# Mutating a nanobody against DNA gyrase subunit A

The starting design is a 115-residue nanobody modelled against helices of DNA gyrase subunit A from Brevibacterium, possibly a single domain of that protein.

Target: MKTPGKKQPTASDAQQEETNLIGRIALLEALCTGLDRRREVLEVLEAAEDPDIALERLQDKLDLEPEGARAVLDMQLLRLTTTERDKTAAELAEAHVRLRKVRQESME

Starting nanobody: QVQLVESGGALVQPGGSLRLSCAASGFILQIVLARWYRQAPGKEREWVAGMNAEKDTTSYEDSVKGRFTISRDDARNTVYLQMNSLKPEDTAVYYCNVVADAYYWGQGTQVTVSS

Predicted starting complex, target first:
Amino acid sequence: MKTPGKKQPTASDAQQEETNLIGRIALLEALCTGLDRRREVLEVLEAAEDPDIALERLQDKLDLEPEGARAVLDMQLLRLTTTERDKTAAELAEAHVRLRKVRQESME
Amino acid sequence: QVQLVESGGALVQPGGSLRLSCAASGFILQIVLARWYRQAPGKEREWVAGMNAEKDTTSYEDSVKGRFTISRDDARNTVYLQMNSLKPEDTAVYYCNVVADAYYWGQGTQVTVSS
């Protein structure tokens, strides 16, 4: 006979999910920033001699962490369409809702 | 159900000032990002200003930098855009956008800068 109701996520499982969500949120925020400021992203790219210089300048110009700036540079151009821009912002909101839920559950 | 409501748009002369406000029609939770966009006649809606509430940072499109200021009143959970030294090219419908517990847009407020 098994111990009824004892199989629940550990505090470590919740911490891992929170850490993963924080990372995903950071990347989505960077993508939203790049999509909002796409003219500046293009200006940086057109002025830079190579991709490493572009990455550094984009970090400074848009106040992005290296991973976020990389995500902006690597995103598919199709993300520039209106529906894809809205979808990216919606994913960011959904991730924040999930993070709040994870934090609330771990504080019971 | 909840929508953002912009207000404060008006007709002003060049060099004038306006303050736009953006408030939710109902309760919303913690704001994460706040942004202002504008759409001039015949043009795409473009980003004007943004605020990251978590990092306490603001950013501006080059043509408005130094003239416009985005801010937030935490007590009223309201976002503002202070617009100074207005120019005819600032004429547009201004939209507020907020990421919080959901992704919210406003319906827009008209700003017209003309003699």
């Amino acid at each position: 006979m098994k111990t009824p109701g004892k199989k629940q996520p550990t505090a470590s499982d919740a911490q891992q999910e929170e850490t993963n969500l924080i990372g995903r949120i950071a990347l989505l925020e960077a993508l939203c920033t790049g999509l909002d400021r796409r003219r500046e992203v293009l200006e940086v790219l057109e002025a830079a001699e190579d991709p490493d210089i572009a990455l550094e300048r984009l970090q400074d110009k848009l106040d992005l962490e290296p991973e976020g700036a990389r995500a902006v540079l690597d995103m598919q151009l199709l993300r520039l369409t209106t529906t894809e821009r809205d979808k990216t912002a919606a994913e960011l909101a959904e991730a924040h809702v999930r993070l709040r839920k994870v934090r609330q559950e771990s504080m019971e | 159900q909840v929508q953002l409501v912009e207000s404060g748009g008006a007709l002003v002369q060049p060099g004038g000032s306006l303050r736009l406000s953006c408030a939710a029609s109902g309760f919303i939770l913690q704001i994460v990002l706040a942004r202002w966009y504008r759409q001039a006649p015949g043009k795409e809606r473009e980003w004007v200003a943004g605020m990251n509430a978590e990092k306490d940072t603001t950013s501006y499109e080059d043509s408005v930098k130094g003239r416009f200021t985005i801010s937030r009143d935490d007590a009223r959970n309201t976002v503002y855009l202070q617009m100074n030294s207005l120019k005819p090219e600032d004429t547009a419908v201004y939209y507020c956008n907020v990421v919080a517990d959901a992704y919210y847009w406003g319906q827009g407020t008209q700003v017209t800068v003309s003699s």

Numbering is sequential along each chain, with no antibody scheme. All structures and effects here come from a prediction model, and real binding may differ.

The nanobody's Val32 and Leu33 (CDR1) and Val99 and Tyr103 (CDR3) lie along a target helix bearing Ala89, Leu92, Ala93 and His96. Its Arg35 and framework residues Tyr37 and Trp47 meet target Asp36, while framework Glu44, Glu46 and Asp62 form salt bridges with target Arg38, Arg39 and Lys61.

Each round mutates the best design so far, the incumbent, and is compared with it. Mutated residues are always the nanobody's.

## Round 1: Tyr103→Asp

Tyr103 rests against target Ala89. Replacing it is predicted to be damaging. Aspartate still reaches Ala89, and the nanobody's Arg45 gains a backbone hydrogen bond to target Arg38, but a small acid is probably a poor substitute for a ring near target Asp86.

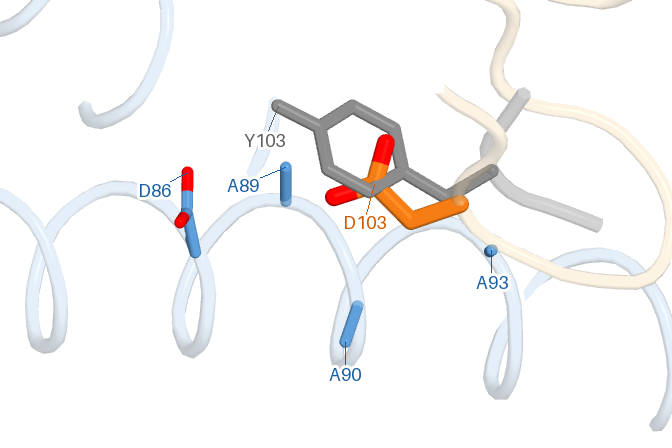
Tyr103→Asp near Asp86, Ala89 and Ala93, with the old side chain gray, the new one orange and target residues blue. Here and below, any dashes link polar atoms that lie close in one sampled model; the text follows the consensus of the predictions, so the two can differ.

## Round 2: Asn52→Lys

Asn52, in CDR2, only brushes target Glu29. Lysine is predicted to be tolerated, with no real gain, so the incumbent stays. It grazes target Thr33 and forms no salt bridge to exploit its charge.

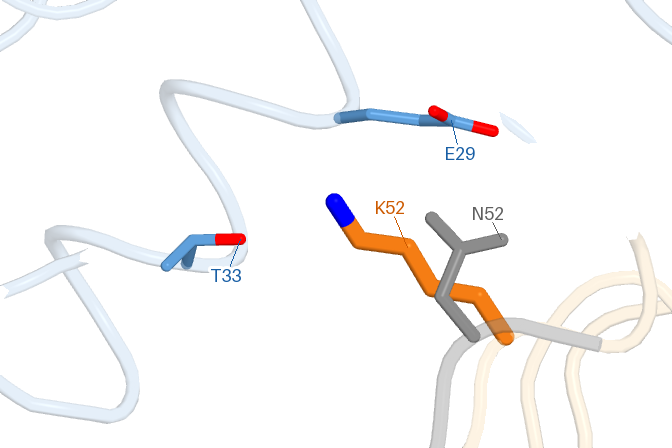
Asn52→Lys beside target Glu29 and Thr33.

## Round 3: Arg35→Ser + Tyr103→Ser

Arg35 makes a salt bridge with target Asp36, and Tyr103 covers target Ala89. Predicted affinity is far lower, and the model cannot place the nanobody reliably. Serine can replace neither the charge nor the ring, so either loss could be responsible.

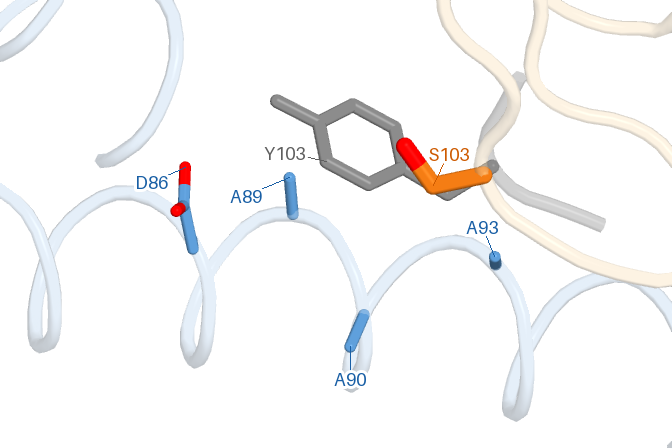
Tyr103→Ser near target Asp86, Ala89 and Ala93.

## Round 4: Val32→Lys + Tyr103→Arg

Val32 leans on target His96, and Tyr103 on target Ala89. The pair is predicted to be severely damaging, leaving no dependable binding position. Long, charged side chains may suit these contacts poorly, though their effects cannot be separated.

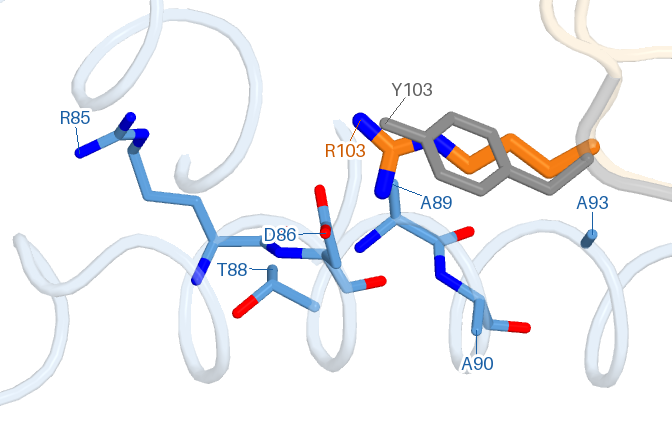
Tyr103→Arg, overlaid on the earlier design's pose, near target Arg85, Asp86 and Ala89.

## Round 5: Leu33→Tyr

Leu33 sits against target Leu92. Predicted affinity is about the same with tyrosine, and the incumbent holds. The new residue keeps that contact and hydrogen-bonds to target Glu29 and His96. Burying polar groups may cost as much as the bonds return.

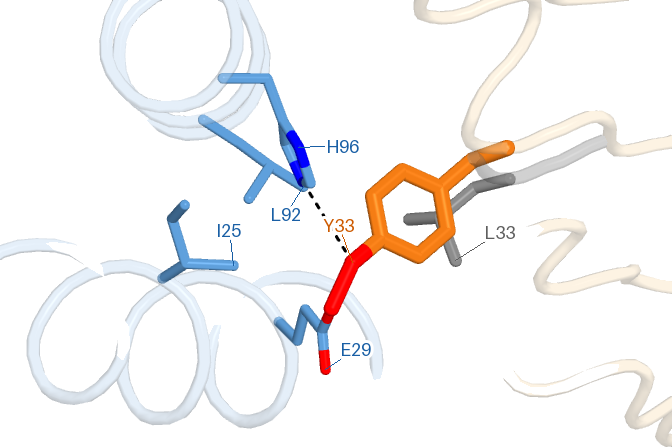
Leu33→Tyr among target Glu29, Leu92 and His96.

## Round 6: Asp101→Leu

Asp101, in CDR3, skims target Ala93, Val97 and Arg100. Leucine is predicted to be highly damaging, and the docking becomes uncertain. Such light contacts do not explain this; aspartate may shape the loop or complement the nearby arginine's charge.

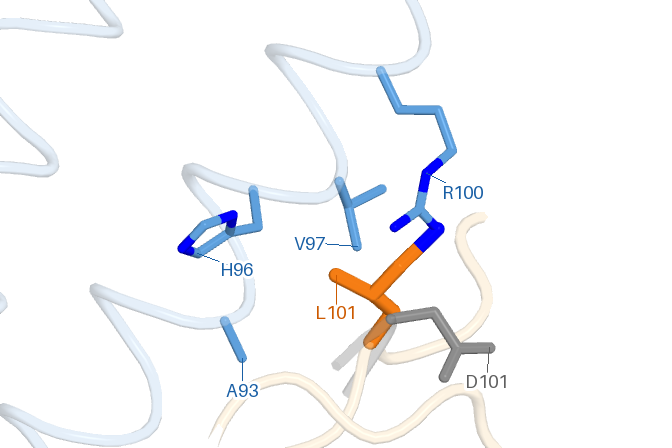
Asp101→Leu near target Ala93, Val97 and Arg100.

## Round 7: Glu54→Val

Glu54, in CDR2, lies close to another acid, target Glu29. Predicted affinity is higher with valine, and this variant becomes the incumbent. Val54 makes only glancing contact with target His96, so the benefit probably comes from removing charge repulsion.

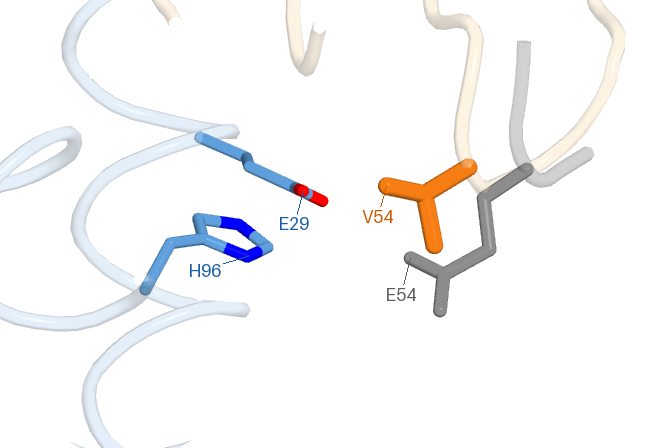
Glu54→Val with target Glu29 and His96.

## Round 8: Ser59→Glu + Tyr103→Lys

Ser59 grazes target Arg37. In the new incumbent, Tyr103 contacts target Ala89 and hydrogen-bonds to target Asp86. Predicted affinity drops sharply, and no convincing complex emerges. Both new charges look complementary on paper, but losing the ring may outweigh that, or Glu59 may be at fault.

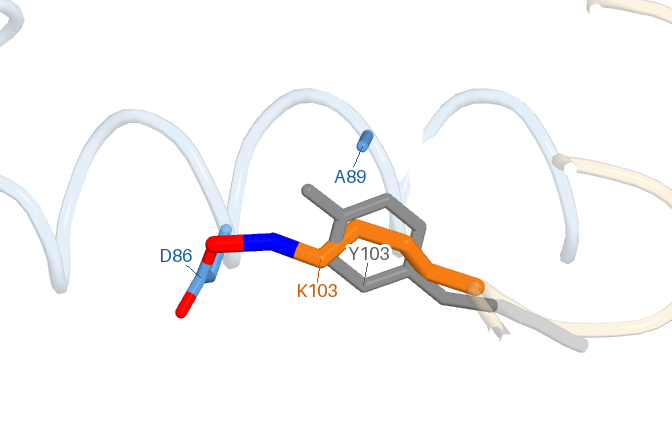
Tyr103→Lys beside target Asp86 and Ala89.

## Round 9: Ala100→Met

The nanobody's Ala100 lightly touches target Ala93 and Arg100. Methionine is predicted to be damaging. It only brushes Ala93, and neighbouring Val99 loses its contact with target Leu92, suggesting that the extra bulk shifts CDR3.

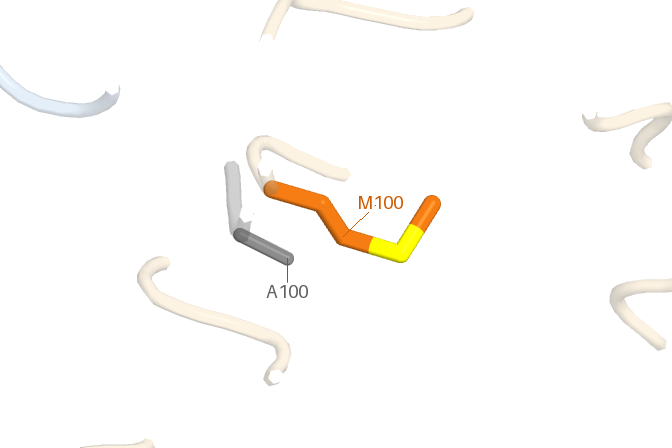
Ala100→Met, with no target residue near enough to be drawn.

## Round 10: Val32→Tyr + Val99→Ile

Val32 meets target His96, while Val99 nestles against target Leu92 and Ala93. Together the mutations are predicted to be advantageous, and both join the incumbent.

Tyr32 keeps the His96 contact and hydrogen-bonds to target Arg100, which the nanobody's Leu29 now also touches. Ile99 holds both old contacts and adds target Ala89. Fuller coverage of the helix is the likely reason, though neither mutation can be credited alone.

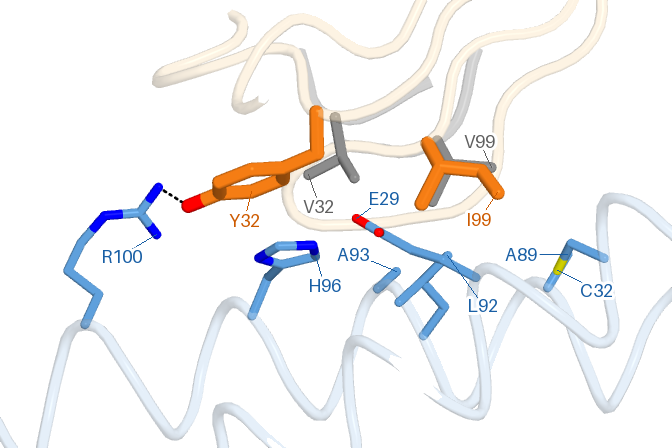
Val32→Tyr + Val99→Ile along target Ala89, Leu92, Ala93, His96 and Arg100.

## Round 11: Asn52→Tyr

Asn52 now hydrogen-bonds to target Glu29. With tyrosine, predicted affinity is lower. Tyr52 bonds to target Thr33 instead, Lys55 loses its salt bridge to target Glu29, and Leu33 leaves target Leu92. The nanobody's Lys65 also approaches the like-charged target Arg37. The rigid ring seems to disturb its surroundings in a way the flexible lysine did not in the earlier design.

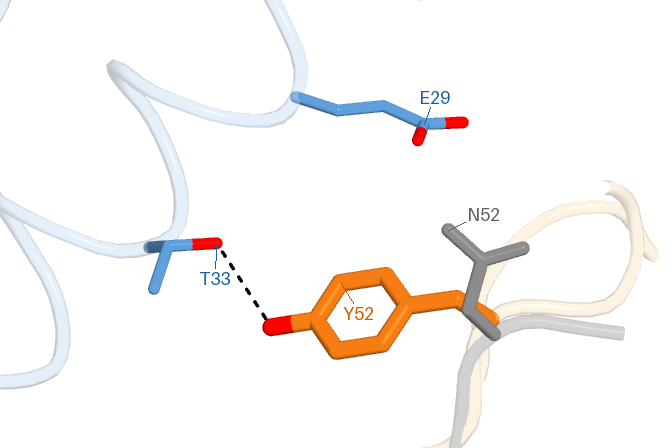
Asn52→Tyr beside target Glu29 and Thr33.

## Round 12: Ile99→Phe + Asp101→Phe

Ile99 spans target Ala89, Leu92 and Ala93, while Asp101 brushes target Ala93 and Val97. The combination is predicted to be very damaging, with no trustworthy placement. Phe99 may be too large, but round 6 suggests that losing Asp101 could be enough.

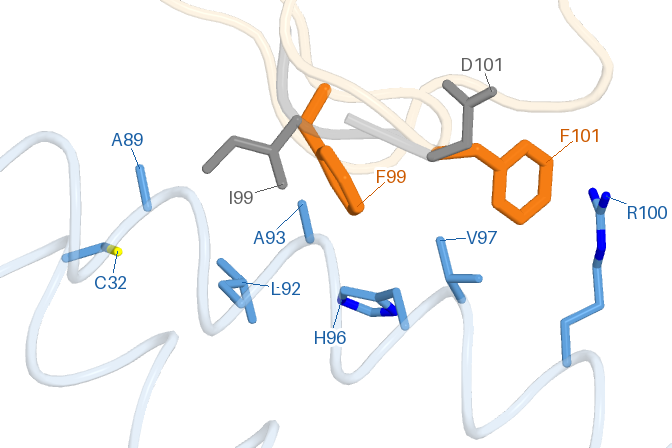
Ile99→Phe + Asp101→Phe near target Leu92, Ala93, Val97 and Arg100.

## Round 13: Asp101→Pro + Tyr103→Asn

Asp101 sits at the edge of target Ala93 and Val97, and Tyr103 engages target Asp86 and Ala89. Predicted affinity is much lower, and the model settles on no clear arrangement. Proline could distort CDR3, while asparagine gives up the ring's broad surface.

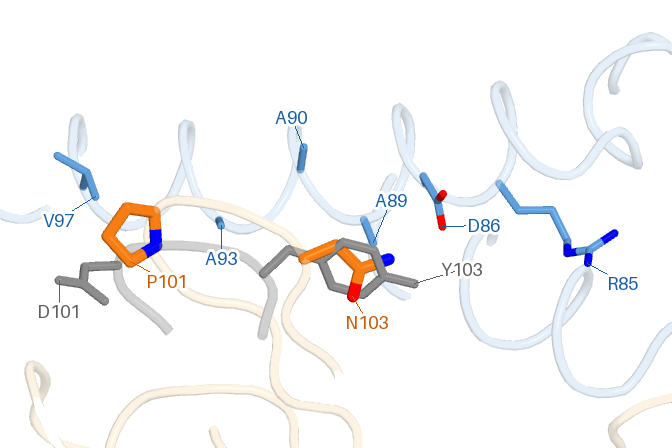
Asp101→Pro + Tyr103→Asn, overlaid on the earlier design's pose, near target Asp86, Ala89 and Val97.

## Round 14: Leu33→Tyr + Ile99→Thr

Both old residues contact target Leu92, and Ile99 also covers target Ala89 and Ala93. The pair is predicted to be tolerated, without displacing the incumbent.

Tyr33 again bonds to target Glu29 and His96, while Thr99 retains only Ala93. Tyr37 loses its close fit against target Asp36, and Tyr103 its hydrogen bond to target Asp86. Gains and losses may cancel.

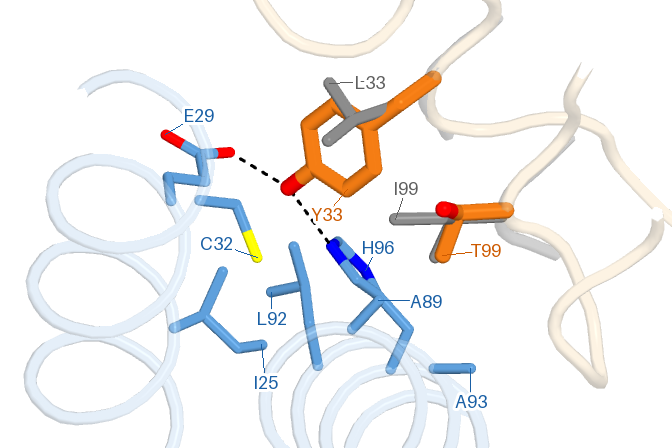
Leu33→Tyr + Ile99→Thr among target Glu29, Leu92, Ala93 and His96.

## Round 15: Lys55→Ser + Asp101→Phe

Lys55 pairs with target Glu29, and Asp101 skims target Ala93 and Val97. Predicted affinity falls steeply, leaving the binding position unresolved. Losing the salt bridge may contribute, but the result also matches every earlier replacement of Asp101.

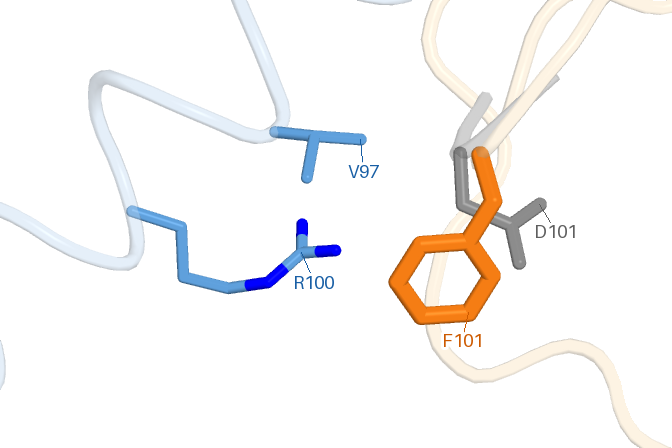
Asp101→Phe near target Val97 and Arg100.

## Round 16: Ala53→Phe + Tyr103→His

Ala53 has no consistent target contact, while Tyr103 touches target Ala89 and hydrogen-bonds to target Asp86. This pair is predicted to be advantageous and becomes the incumbent.

His103 gives up the hydrogen bond but lies against target Asp86, Ala89 and Ala90, while Leu33 slips off target Leu92. The smaller ring may fit the helix better. Phe53 makes no lasting contact either, though an indirect contribution cannot be excluded.

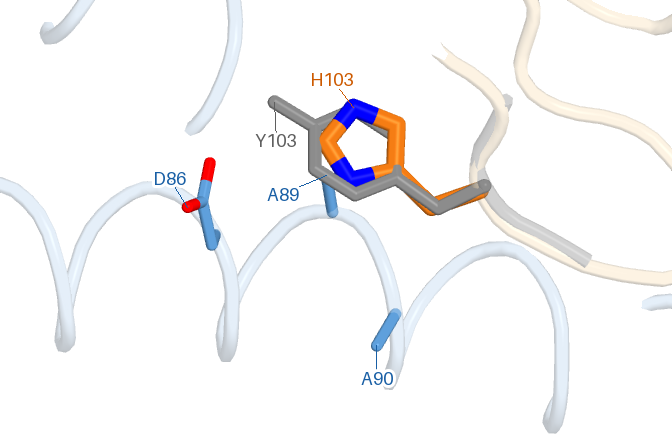
Tyr103→His against target Asp86, Ala89 and Ala90.

## What this target wants

The best design carries Val32→Tyr + Ala53→Phe + Glu54→Val + Val99→Ile + Tyr103→His. Its interface is modelled with confidence, and its predicted affinity is far higher than the starting design's.

Final nanobody: QVQLVESGGALVQPGGSLRLSCAASGFILQIYLARWYRQAPGKEREWVAGMNFVKDTTSYEDSVKGRFTISRDDARNTVYLQMNSLKPEDTAVYYCNVIADAHYWGQGTQVTVSS

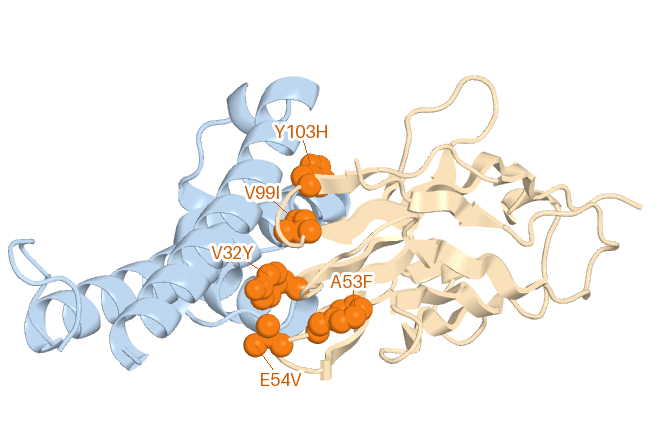
The final complex, with the target pale blue, the nanobody pale orange and the mutated side chains as orange spheres.

The predictions favor close coverage of the target helix from Asp86 to Arg100. On the nanobody, that means a ring at 103, a branched hydrophobic residue at 99, and Tyr32 and Leu29 against target His96 and Arg100. Some of these preferences rest on paired mutations.

Near target Glu29, they favor an uncharged residue at 54 and a hydrogen-bonding Asn52. Every incumbent also keeps Arg35, Tyr37 and Trp47, which surround target Asp36, and Glu46 and Asp62, which pair with target Arg39 and Lys61.

The predictions disfavor an acid at 54 or 103, tyrosine at 52 and methionine at 100. They also argue for keeping Asp101: its contacts look minor, yet every variant without it has far lower predicted affinity.